A tryptophan set among aliphatic helical side chains, with arginines and acidic residues nearby, distinguishes the site studied here on DNA polymerase III subunit psi. The binder is a nanobody, numbered sequentially along its chain rather than by an antibody convention. Nothing here is measured: the structures are predicted, and each effect on binding is a computed judgment of the modelled interface.

Target sequence: MTTRRDWQLQQLGITQWSLRRPGALQGEIAISIPAHIRLVMVAEEPPALTEPLVSDILRALTLTPDQVLQVTPERVAMLPQGSRCNSWRLGTEEPLLLEGAQVTTPGLDELRANPAARAALWQQICTHEHDFFPSRE

Starting nanobody: QVQLVETGGGLVQPGGSLRLSCAASGFYFMFAPMGWARQVPGKGLEWVSRINFLGRTTYQDSVKGRFTISRDNAKSTVYLQMNSLKPEDTAVYYCAKDQYEGGEISYLWGQGTQVTVSS

## Candidate 1: M30E+D98E

In CDR1 of the nanobody, Met30 lies against the target's Arg118 and Trp122, while Asp98 in CDR3 forms a salt bridge with target Arg59. M30E+D98E is expected to enhance affinity and becomes the best design so far. Glu30 trades the methionine's packing for a salt bridge to Arg118, and Glu98 preserves the pairing with Arg59. The added charge pair is a plausible cause, although neither change is tested alone.

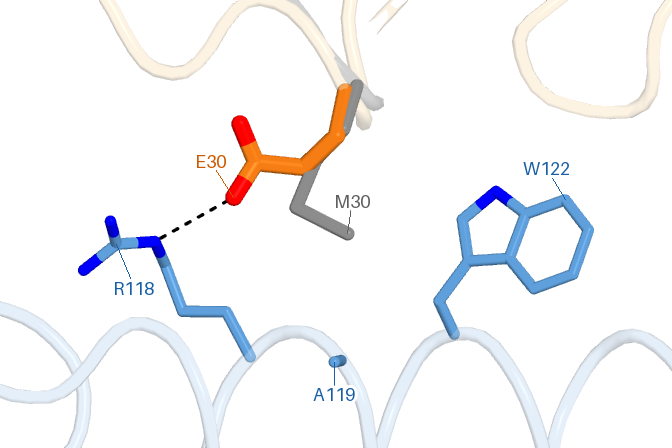
M30E beside target Arg118 and Trp122, with the old side chain in gray, the new in orange and target residues in blue. Only one of the repeated predictions is pictured each time, with dashes for its possible hydrogen bonds; the description keeps to bonds found in a majority of the models.

## Candidate 2: Y100W

Y100W replaces a CDR3 tyrosine that touches target Leu58, Arg59, Leu63 and Thr64 and hydrogen bonds to Arg59 and the Leu63 backbone. Predicted binding is weaker. Tryptophan keeps the backbone bond but loses Leu58 and the bond to Arg59, suggesting that the larger ring fits this loop edge less well.

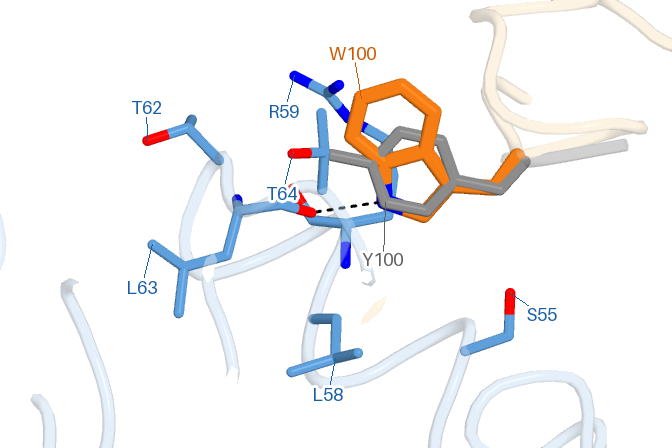
Y100W with target Leu58, Arg59, Leu63 and Thr64.

## Candidate 3: F53K+I105W

The binder's Phe53, in CDR2, nestles among target Ala60, Trp122, Ile125 and Phe133, and its Ile105 leans on target Arg59. F53K+I105W is expected to reduce affinity sharply. No reliable bound arrangement emerges. Placing a charge in a hydrophobic pocket is probably costly, though the bulky tryptophan may contribute.

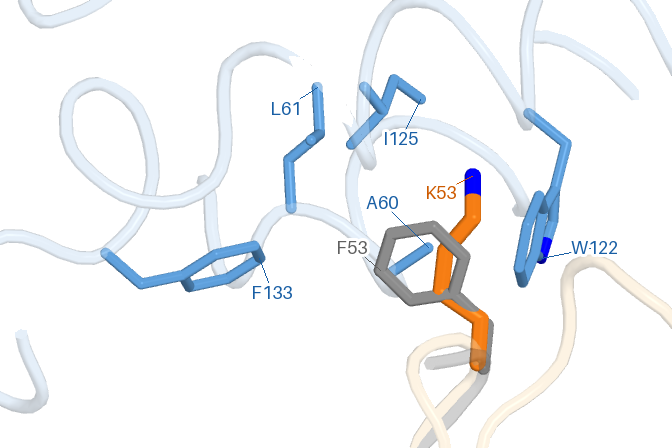
F53K, superimposed on the earlier pose, among target Ala60, Trp122, Ile125 and Phe133.

## Candidate 4: Y28W+R50K

Y28W+R50K alters a tyrosine resting on target Leu53 and Arg118, and an arginine close to the like charge of target Arg59. The pair weakens predicted binding. Trp28 additionally reaches target Pro52 and Arg112, Lys50 makes no lasting contact, and the binder's Leu54 loses target Cys126. These contacts do not clearly explain the decline.

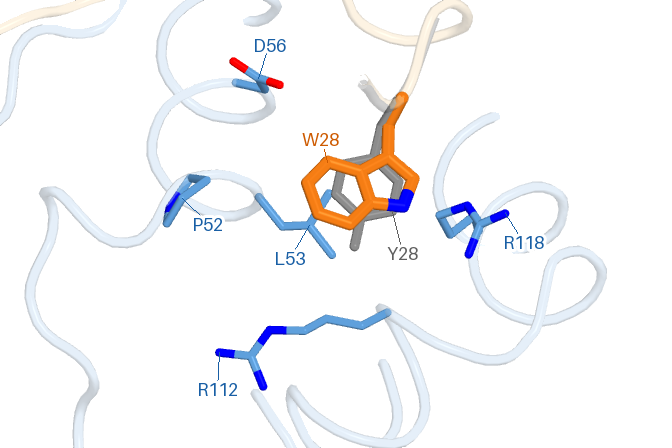
Y28W near target Pro52, Leu53, Arg112 and Arg118.

## Candidate 5: F31I+F53I

The binder's Phe31 sits among target Leu53, Ile57, Ala60, Arg118, Leu121 and Trp122, sharing that tryptophan with binder Phe53. With F31I+F53I, predicted binding is far weaker, and the complex cannot be modelled with confidence. Hydrophobicity alone seems insufficient, perhaps because short, branched side chains cannot fill the space of two flat rings.

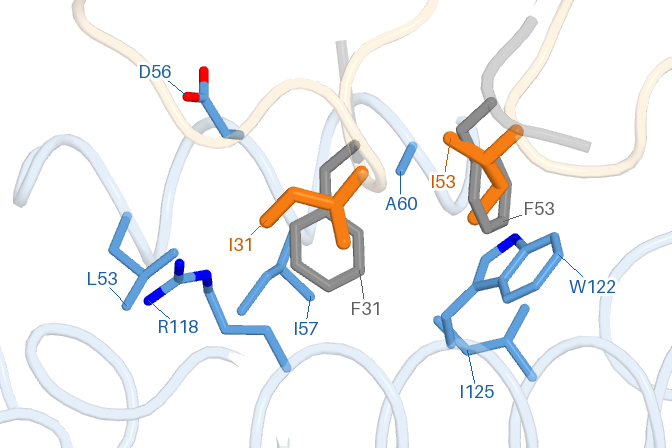
F31I+F53I with target Leu53, Ile57, Ala60, Trp122 and Ile125.

## Candidate 6: I105P

I105P puts proline in place of the CDR3 isoleucine that touches target Arg59. The change is expected to reduce affinity and is set aside. Pro105 has no stable partner, and packing also disappears between binder Pro33 and target Arg59, binder Leu54 and target Trp122, and binder Tyr100 and target Leu58. Such scattered losses suggest that the nanobody shifts in this sequence background.

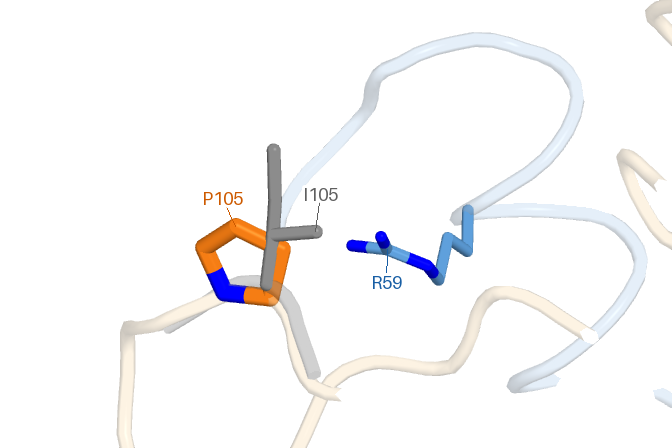
I105P and target Arg59, with the old binder superimposed on the new pose.

## Candidate 7: P33I+Y107T

Pro33 in CDR1 contacts target Arg59, whereas Tyr107 in CDR3 has no consistent contact. Predicted binding is stronger with P33I+Y107T, and both changes are carried forward. Ile33 still meets Arg59, and Thr107 remains unengaged, so the contacts leave the gain unexplained. Altered loop flexibility is one possibility.

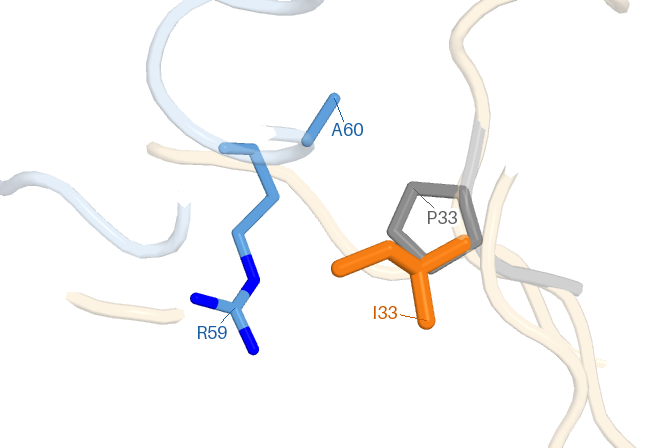
P33I beside target Arg59 and Ala60.

## Candidate 8: I105P

I105P again removes the isoleucine lying against target Arg59, now in a binder carrying Ile33 and Thr107. Here it is expected to enhance affinity, and it joins the best design so far. Proline still makes no steady contact, but the earlier losses elsewhere do not recur. Its effect may depend on a CDR3 shape that the preceding pair of changes accommodates.

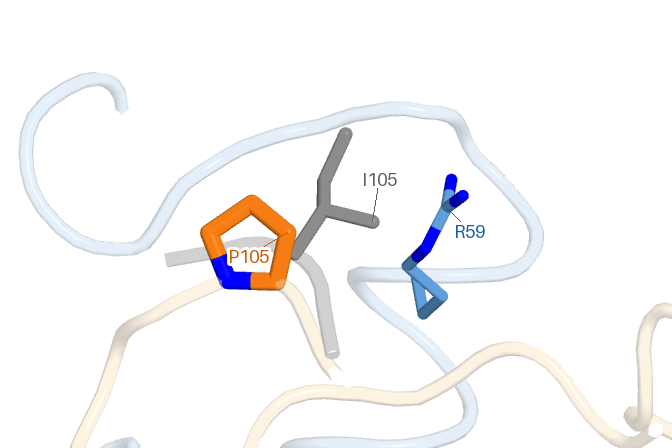
I105P with target Arg59.

## Candidate 9: F31D

F31D substitutes aspartate for the ring surrounded by target Leu53, Ile57, Arg118, Leu121 and Trp122. Predicted affinity falls steeply, and the binder's placement becomes uncertain. This single change isolates the importance of Phe31: nearby Arg118 apparently cannot compensate for lost packing and a carboxylate in nonpolar surroundings.

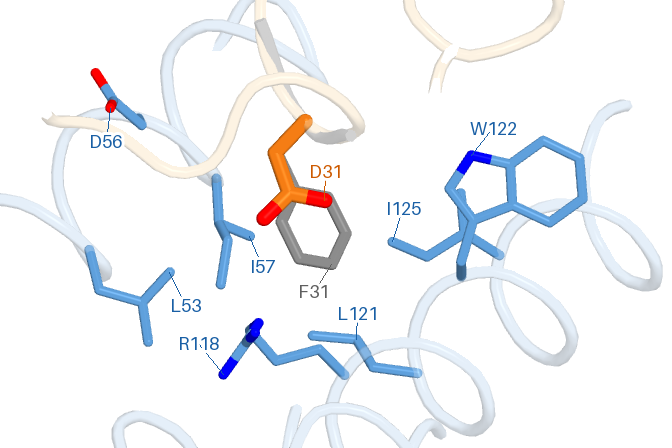
F31D, overlaid on the earlier pose, among target Leu53, Ile57, Arg118, Leu121 and Trp122.

## Candidate 10: K97E

Lys97 in CDR3 forms a salt bridge with target Asp56. Reversing its charge with K97E is expected to reduce affinity greatly. No dependable complex is obtained, plausibly because an attraction has become a repulsion.

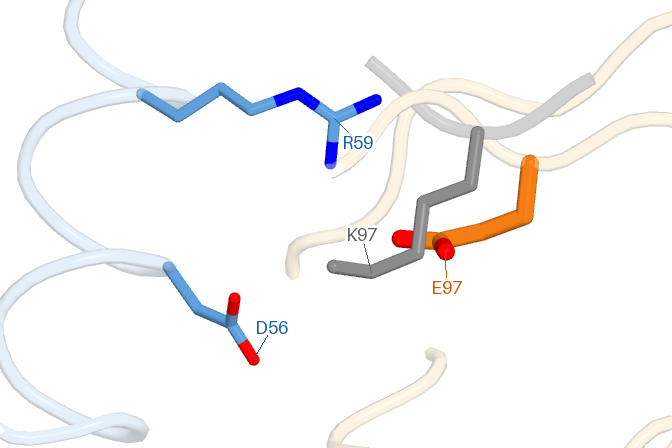
K97E near target Asp56 and Arg59.

## Candidate 11: E98Y+Y100W

E98Y+Y100W replaces the glutamate paired with target Arg59 and the tyrosine that now spans target Leu58, Arg59 and Leu63 to Pro65. Predicted binding is much weaker, with no trustworthy pose to inspect. Y100W alone costs less in an earlier background, so losing the salt bridge probably adds to the damage.

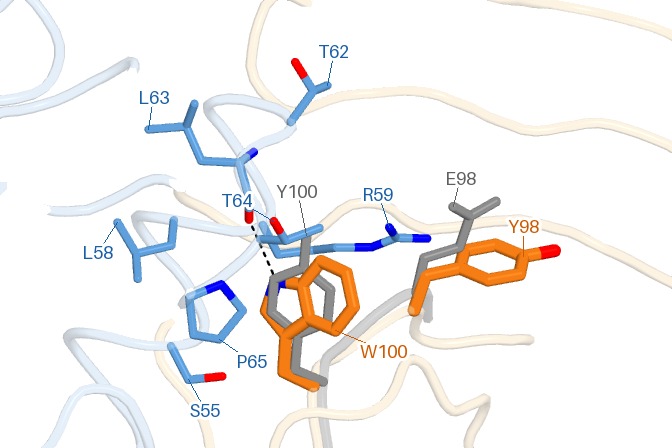
E98Y+Y100W with target Leu58, Arg59, Leu63, Thr64 and Pro65.

## Candidate 12: Y100F+G103E

The binder's Tyr100 hydrogen bonds to the backbone of target Leu63 and Thr64, while its Gly103 only grazes target Thr50 and Pro65. Y100F+G103E lowers predicted affinity. Phe100 retains most of the packing but neither bond, Glu103 touches Pro65, and binder Gln99 gains a backbone hydrogen bond to target Arg59. The missing hydroxyl is the likeliest cause, though Glu103 cannot be excluded.

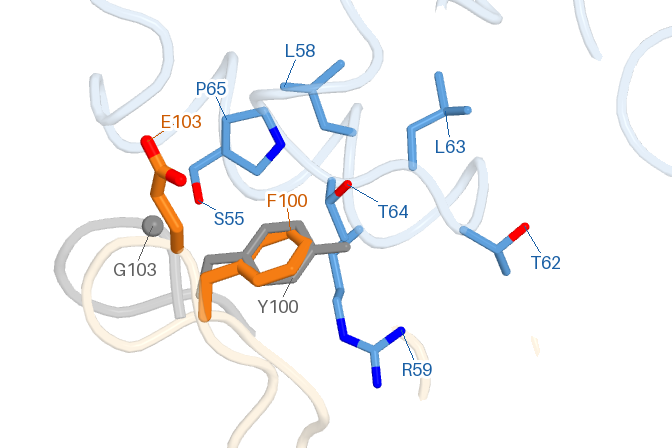
Y100F+G103E beside target Arg59, Leu63, Thr64 and Pro65.

## Candidate 13: L54V+R56K

In CDR2, Leu54 covers target Trp122, Cys126, Glu129 and Phe133, and binder Arg56 pairs with Glu129. L54V+R56K is expected to reduce affinity substantially. Lys56 maintains the salt bridge, but Val54 reaches only Trp122, which points to the shorter hydrophobic side chain as the main liability.

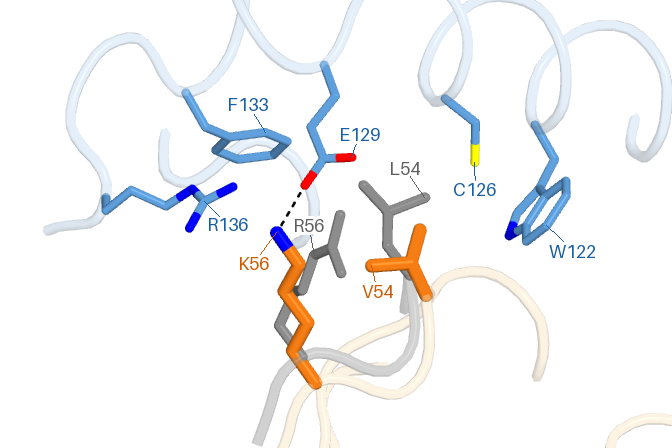
L54V+R56K with target Trp122, Cys126, Glu129 and Phe133.

## Candidate 14: Q99Y

Q99Y changes a CDR3 glutamine that brushes target Asp56 and Arg59. Predicted binding is essentially unchanged, and glutamine is retained. The tyrosine merely skims Arg59, so its ring seems to find little to engage.

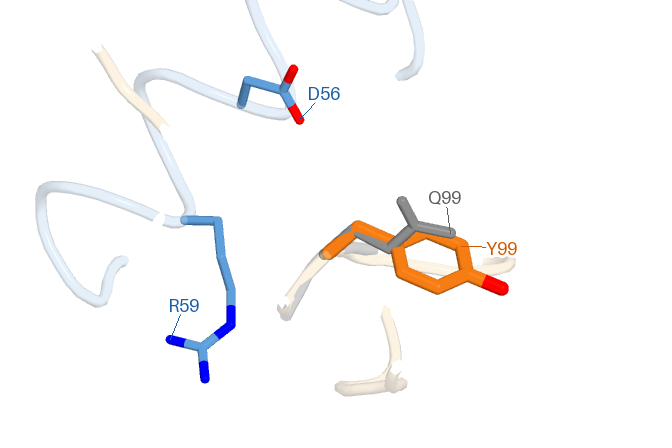
Q99Y near target Asp56 and Arg59.

## Candidate 15: F31K+G102Q

F31K+G102Q exchanges the ring lodged against target Ile57, Leu121 and Trp122, along with a CDR3 glycine lacking any regular contact. A large loss of affinity is predicted, and the binding geometry is unresolved. Lysine would bring positive charge into a nonpolar pocket beside target Arg118, a likely penalty, although the glutamine's share is unknown.

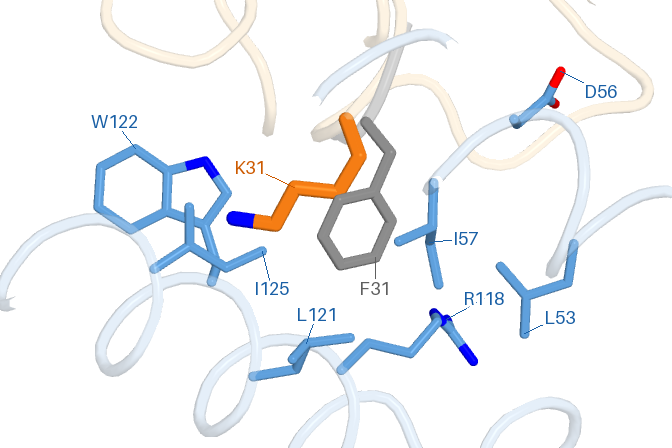
F31K, placed on the earlier pose, among target Ile57, Arg118, Leu121 and Trp122.

## Candidate 16: F31L+F53M

F31L+F53M replaces both binder phenylalanines adjoining target Trp122. Predicted binding is weaker than for the best design so far. Leu31 touches only target Ile57, while Met53 loses target Phe133 but keeps Ala60, Ile125 and Trp122, including the backbone hydrogen bond to the tryptophan. These side chains may adapt better than isoleucines while still covering less surface than the rings.

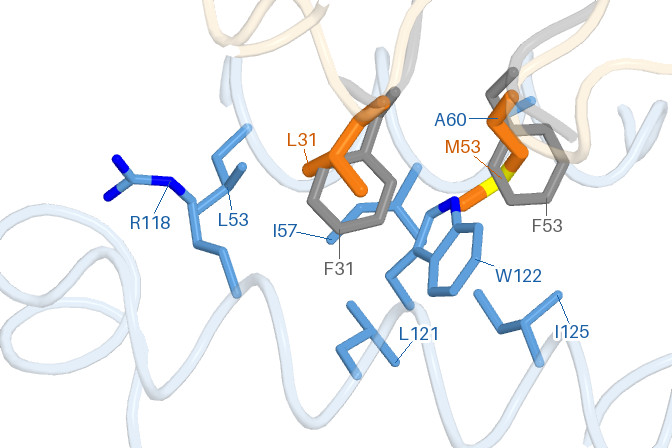
F31L+F53M with target Ile57, Ala60, Trp122 and Ile125.

## The resulting design

Candidate 8 is the best overall. It carries M30E+P33I+D98E+I105P+Y107T, its interface is modelled with confidence, and its predicted binding is far stronger than that of the starting nanobody.

Final sequence: QVQLVETGGGLVQPGGSLRLSCAASGFYFEFAIMGWARQVPGKGLEWVSRINFLGRTTYQDSVKGRFTISRDNAKSTVYLQMNSLKPEDTAVYYCAKEQYEGGEPSTLWGQGTQVTVSS

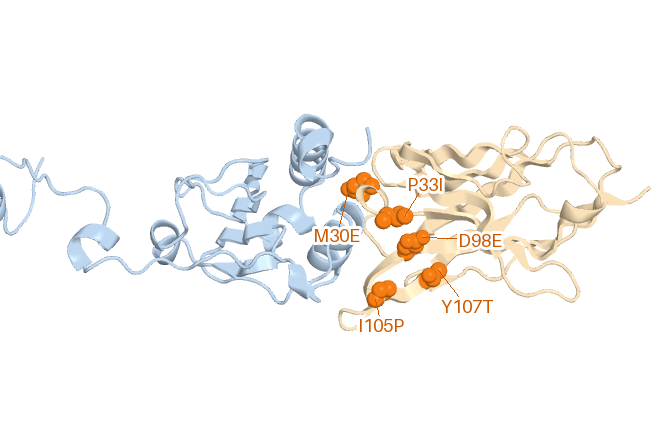
The final complex, with the target in pale blue, the binder in pale orange and side chains that differ from the start as orange spheres.

The predictions favor a binder that surrounds the target's Trp122 with phenylalanines at positions 31 and 53 and a leucine at 54. Around this hydrophobic core they favor complementary charges, with binder Glu30, Arg56, Lys97 and Glu98 facing target Arg118, Glu129, Asp56 and Arg59, respectively. Tyrosine suits binder position 100, where it combines packing with hydrogen bonds to the target's loop backbone. Proline at 105 is favored only in the background containing Ile33 and Thr107. The changes to avoid are those that put charged or smaller side chains in the core, reverse the charge at 97, or enlarge the ring at 100.